The binder, a nanobody, covers a surface of the Rhodobacterales regulatory protein SoxS made up of an exposed strand edge, a helix lying beside it and neighbouring loops that carry aromatic side chains.

Target sequence: MLRSRRTLISHIAAIALAGSAGLASAQELTLFMVEQKGCIYCERWHAEVGDAYPKTSEGRAAPLRPIDLRADPPEGVTFARRAVFTPTFILVRDGAEIARLEGYPGEDFFWPLLAEMLTDAGAVLEPGG

Starting nanobody: QVQLQESGGGLVQPGGSLRLSCSASGSNFIFYNMGWYRQALGKQRELVANIISSGSTNYIDSVKGRFTISRDNAKNMVYLQMNSLKPEDTAVYFCNAKRVLIRAGDDEYDYWGQGTQVTVSS

The structures are all computed, and every effect on binding is a call made from those models, with nothing measured. Numbering runs sequentially along each chain and follows no antibody scheme.

At the start, the binder's CDR3 pairs with the target strand from I98 to E102 and reaches across to the helix. CDR1 lies against target F109 and L113, and CDR2 against target Y41, F85 and P105. Replacements are always in the binder, and each is made on the template, the best design up to that point.

The first variant is N58K, at a CDR2 asparagine with no lasting contact with the target. Set against the template, it is predicted to be an equivalent binder. The lysine finds no partner either, which probably explains why the added charge matters so little.

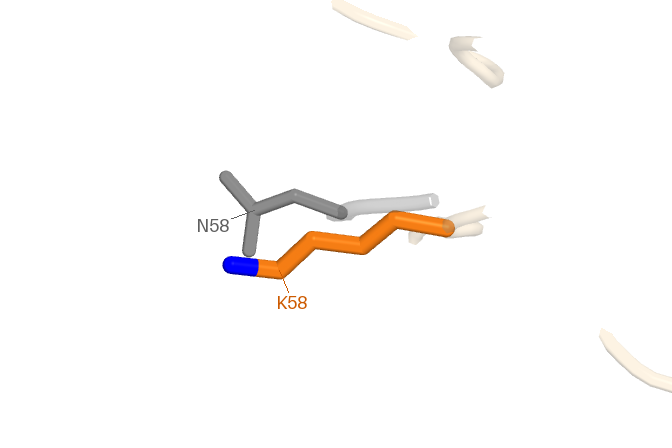
N58K has no target residue near enough to draw; in the close-ups, the old side chain is gray, the new one orange and target residues blue. The close-ups each come from a single predicted structure, whose polar contacts are dashed; the discussion ignores those that don't recur across predictions.

S53H and I102V come together. Binder S53 grazes target P105, while binder I102 makes a backbone hydrogen bond with target R100 and rests on target E102. The way I read the prediction, the pair is a large loss for binding. No reliable pose emerges, so neither the added bulk in CDR2 nor the trimmed side chain in CDR3 can be singled out.

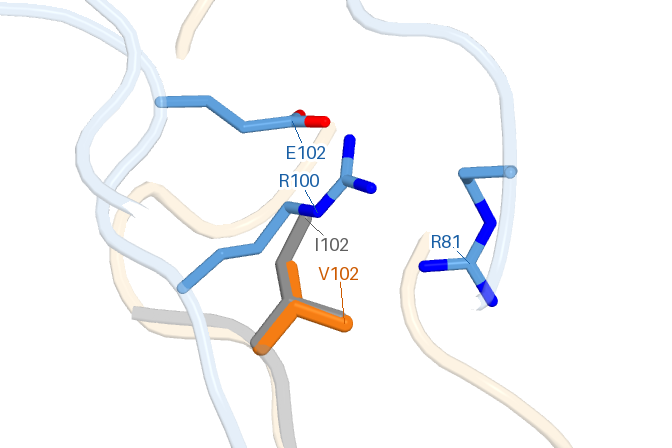
I102V is shown with target R81, R100 and E102.

S53G removes that same serine's side chain and its light touch on target P105. Against the template, it likely ties on predicted binding. The glycine skims target P105 and F109, binder N50 hydrogen-bonds to target Y41, and binder I52 meets target Y41 and Y104. These additions bring no net benefit, though the serine appears dispensable.

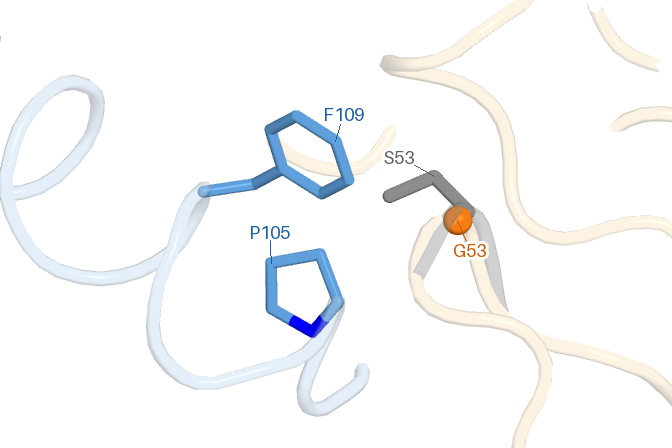
S53G is shown with target P105 and F109, the old binder overlaid on the new pose.

A104P alters a CDR3 alanine that lies against target I98 and shares a backbone hydrogen bond with it. The variant is modelled as a weaker binder than the template. Proline touches target A80, E97 and I98, but the hydrogen bond is gone, and binder L101 loses target L113. Proline has no amide hydrogen to donate, which plausibly disrupts this end of the strand pairing.

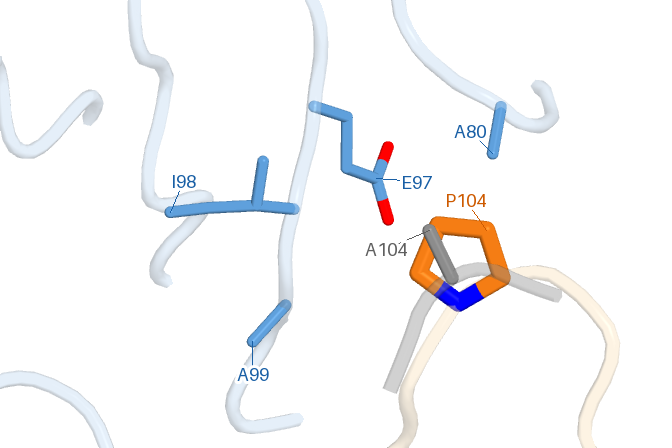
A104P is shown with target A80, E97, I98 and A99.

S56A takes the hydroxyl off a CDR2 serine resting on target Y41. As I see the models, this is a non-event for binding. Alanine keeps the contact, although binder L101 comes away from target L113. The serine hydroxyl seems to contribute little.

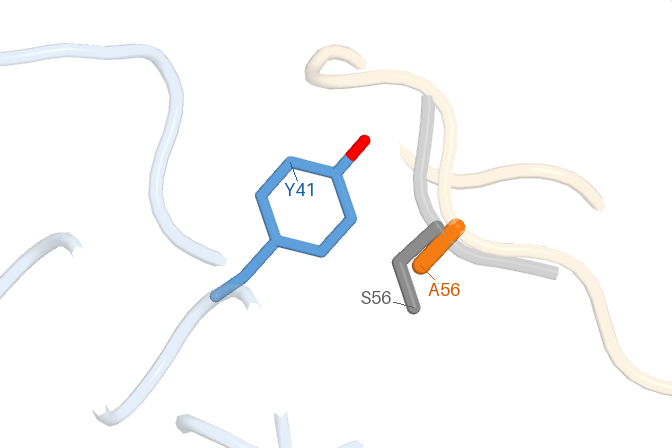
S56A is shown with target Y41.

A104S returns to the alanine paired with target I98. Its predicted binding likely ties with the template's. Serine preserves the packing and the backbone bond, and adds a hydrogen bond to the backbone of target E97. The extra bond may only repay the cost of taking a hydroxyl out of water.

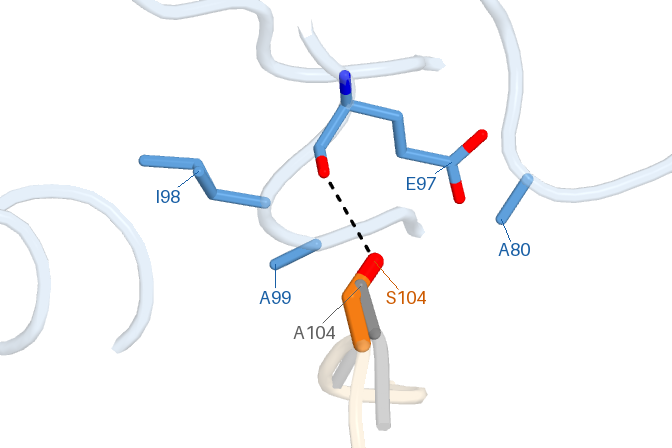
A104S is shown with target A80, E97, I98 and A99.

R103G removes the CDR3 arginine that forms salt bridges with target E116 and D120. The computed result is a binder equivalent to the template. Glycine only brushes target R81, I98 and A99, and binder L101 loses target L113. Exposed salt bridges compete with water and often yield little net energy, which may be the case here.

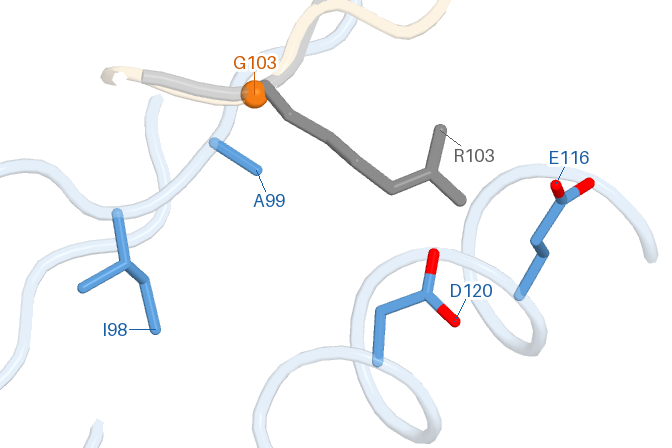
R103G is shown with target I98, A99, E116 and D120.

S54D is combined with L101F. Binder S54 hydrogen-bonds through its backbone to target Y41 and lies against target Y41 and P105; binder L101 nestles among target L101, L113, E116 and M117. I read the pair as a predicted loss for binding. Aspartate retains only the packing on target Y41, and phenylalanine keeps the leucine's partners except target L113. Either the lost hydrogen bond or a poorly fitting ring could be responsible.

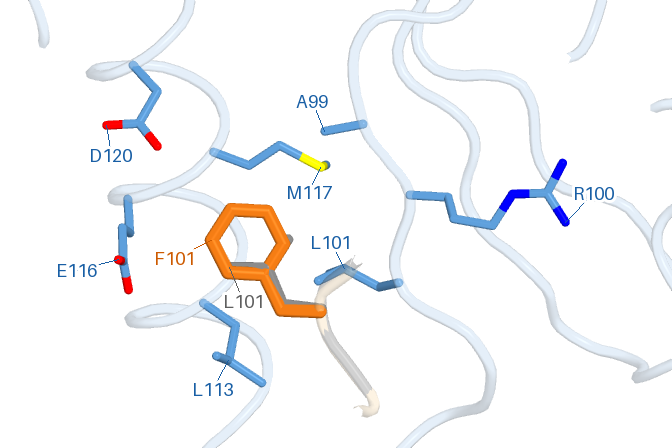
L101F is shown with target residues including L101, L113, E116 and M117.

K98D and A104Q change a lysine that just reaches target E102 and the alanine paired with target I98. Against the template, this variant likely loses on computed binding. Glutamine keeps the backbone bond and lies along target E97 and I98, the aspartate has no stable partner, and binder L101 loses target L113. Reversing a charge near a glutamate is a plausible cost, but the glutamine may share the blame.

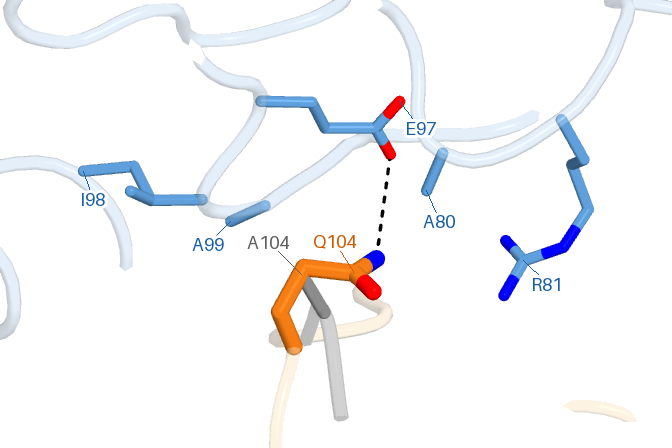
A104Q is shown with target A80, R81, E97, I98 and A99.

R103I puts a branched hydrophobic residue in place of the arginine bridging to target E116 and D120. It is expected to bind about as well as the template. Isoleucine makes glancing contact with target I98, A99 and D120, and binder I102 gains packing against target R100. As with glycine, the salt bridges appear to be optional.

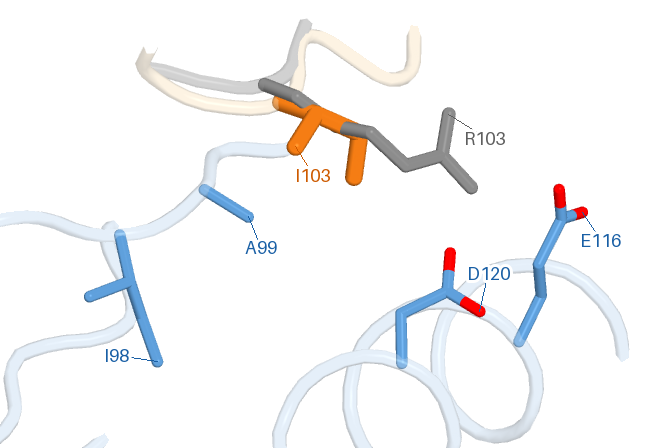
R103I is shown with target I98, A99, E116 and D120.

I30G arrives with V100I. Binder I30 rests on target F109, while binder V100 touches target L101 and makes a backbone hydrogen bond with target E102. The way I see it, the pair is a predicted gain for binding, and it becomes the template. Binder I100 keeps the valine's contacts and extends to target P105 and L113. Binder G30 only skims target P105 and F109, and binder N28 now meets that phenylalanine. Better filling of a hydrophobic hollow is an attractive explanation, though a more flexible CDR1 could also contribute.

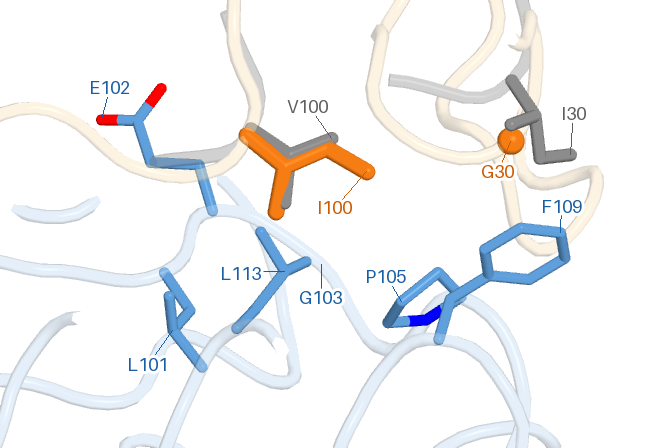
V100I and I30G are shown with target residues including L101, P105, F109 and L113.

K98L changes, by itself, the lysine at the fringe of target E102. Against the new template, it likely loses on predicted binding. Leucine holds no contact with the target. Both replacements tried here remove a positive charge, so the lysine may supply a loose attraction to the glutamate or help shape CDR3; the contacts alone do not settle it.

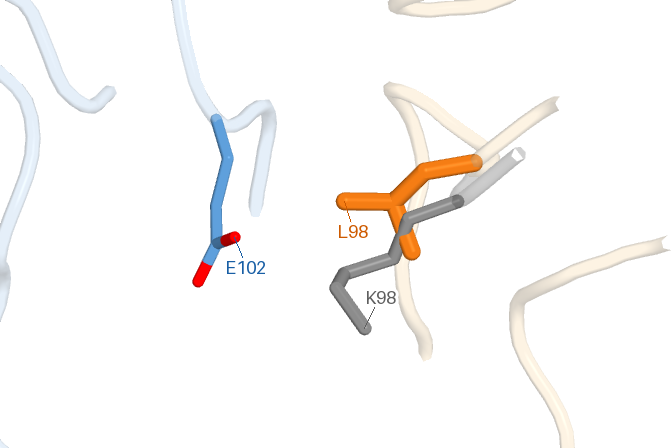
K98L is shown with target E102.

S56E and L101S replace the serine on target Y41 and the leucine now lying against target L101, E116 and M117. This variant is computed to be a weaker binder than the template. Both new side chains make only faint contact, and binder R103 loses its salt bridge to target E116. I suspect the missing hydrophobic bulk at binder position 101, but the glutamate's effect cannot be separated from it.

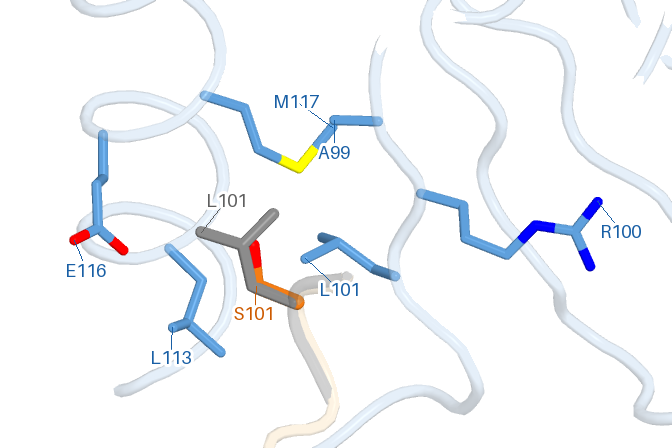
L101S is shown with target residues including L101, L113, E116 and M117.

Y109K replaces a CDR3 tyrosine that grazes target R81. To my eye, the models make it a non-event for binding. The lysine has no persistent contact, suggesting that this position is peripheral.

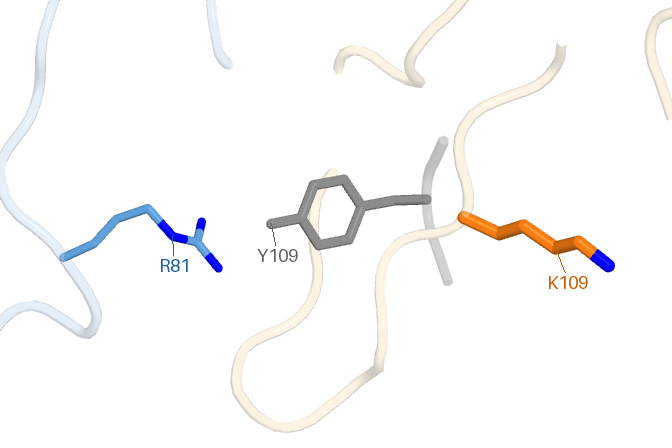
Y109K is shown with target R81.

N33T is paired with L101D. Binder N33 hydrogen-bonds to the backbone of target E102, and binder L101 sits against target L101, E116 and M117. In the prediction, the pair loses heavily to the template. There is no trustworthy pose to inspect. A carboxylate would be poorly suited to a greasy site bordered by a glutamate, although the threonine may also do harm.

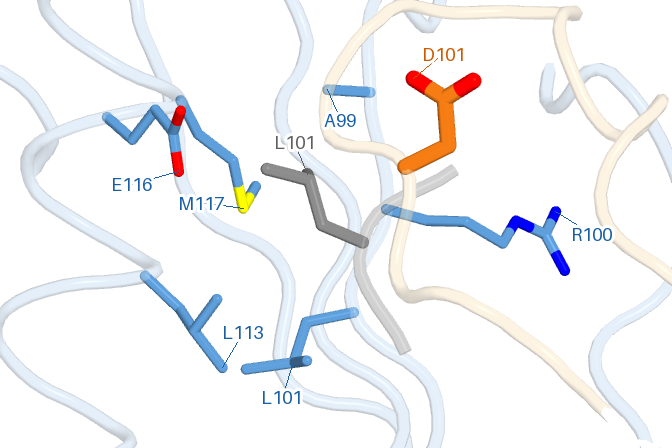
L101D is shown with target residues including L101, L113, E116 and M117.

G55W puts a large ring on a CDR2 glycine that only just meets target Y41. The variant is predicted to be a stronger binder and takes over as the template. Tryptophan spreads across target Y41, R44, Y104 and G106, binder I52 gains target P105, and the backbone of binder T57 hydrogen-bonds to target Y41. In exchange, binder N28 leaves target F109, binder S54 stops packing against target Y41, and binder N33 loses its bond to target E102. Burying the indole against a largely uncovered aromatic patch probably outweighs those losses.

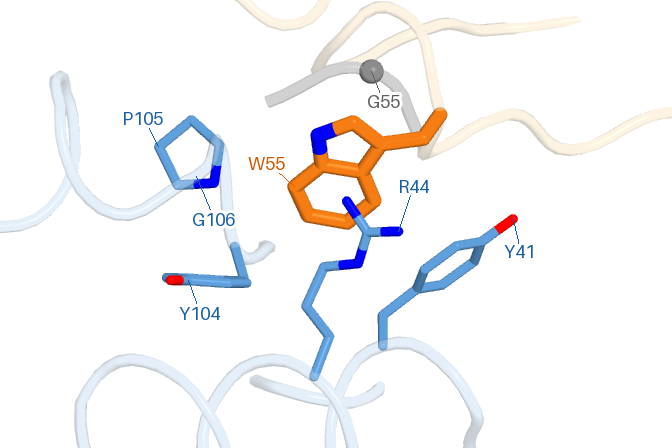
G55W is shown with target Y41, R44, Y104, P105 and G106, the old binder overlaid on the new pose.

S56Y enlarges the adjacent serine, which still rests on target Y41. I take this as a gain in modelled binding, and it is carried into the template. Tyrosine lies against target Y41 and hydrogen-bonds to the backbone of target T86, while binder I52 gains packing against target F85 and binder W55 against target P105. The ring seems to add surface while carrying a hydroxyl to a partner beyond serine's reach.

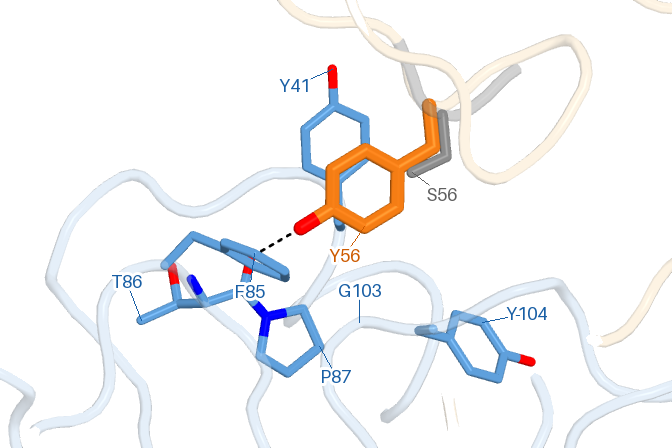
S56Y is shown with target residues including Y41, F85, T86 and Y104.

Y56I exchanges that tyrosine, with its contacts to target Y41 and T86, for an aliphatic side chain. Against the template, it likely loses on predicted binding. Isoleucine still touches target Y41, but the bond to target T86 disappears, and binder F31, I52 and W55 lose target P112, P105 and G106 respectively. Binder N28 regains target F109, and binder N33 and S53 bond to the backbone of target E102 and Y104, apparently without making up the difference. Hydrophobicity alone does not seem to reproduce what tyrosine does.

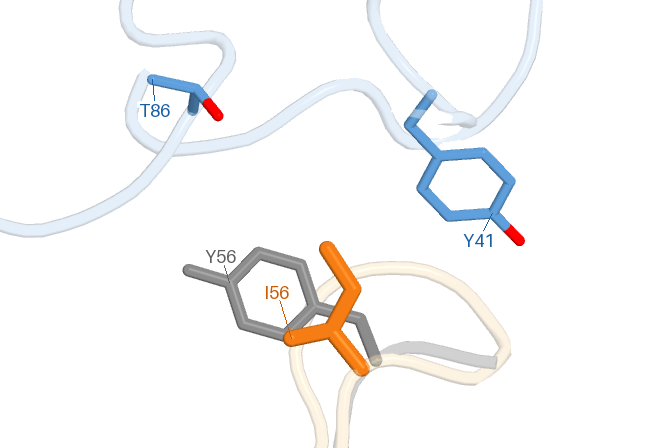
Y56I is shown with target Y41 and T86, the old binder overlaid on the new pose.

The best design overall carries I30G, G55W, S56Y and V100I. It is predicted to bind far better than the starting nanobody, and its interface is modelled with confidence.

Final sequence: QVQLQESGGGLVQPGGSLRLSCSASGSNFGFYNMGWYRQALGKQRELVANIISSWYTNYIDSVKGRFTISRDNAKNMVYLQMNSLKPEDTAVYFCNAKRILIRAGDDEYDYWGQGTQVTVSS

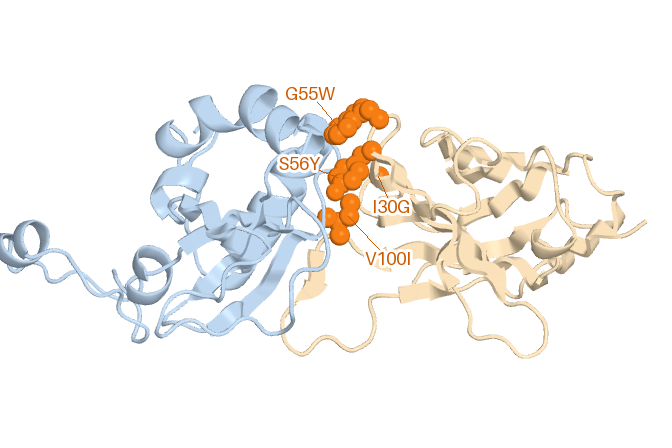
The whole final complex is shown with the target pale blue, the binder pale orange and the side chains that differ from the start as orange spheres.

For this target, the predictions favor a CDR3 that pairs with the exposed strand, with binder positions 100, 102 and 104 making backbone bonds to target E102, R100 and I98. Alanine or serine suits position 104. Hydrophobic side chains cover the strand and helix beside that pairing: binder L101 against target L101, E116 and M117, binder F31 against target F109, P112 and L113, and binder I100, assessed only together with G30, against target L101, P105 and L113. In CDR2, the models favor tryptophan at 55 over the patch around target Y41 and Y104, and tyrosine at 56 reaching the backbone of target T86, with binder I52 lying against target F85 and P105.

The same predictions argue against proline at binder position 104, isoleucine in place of Y56, and giving up K98. Leucine is the safest choice at binder position 101, although each unfavorable change there came with a second replacement, and the S53H and I102V combination is best avoided. Binder positions 58, 103 and 109 tolerate the replacements tried, so the salt bridges to target E116 and D120 look less valuable than backbone pairing and well-fitted packing.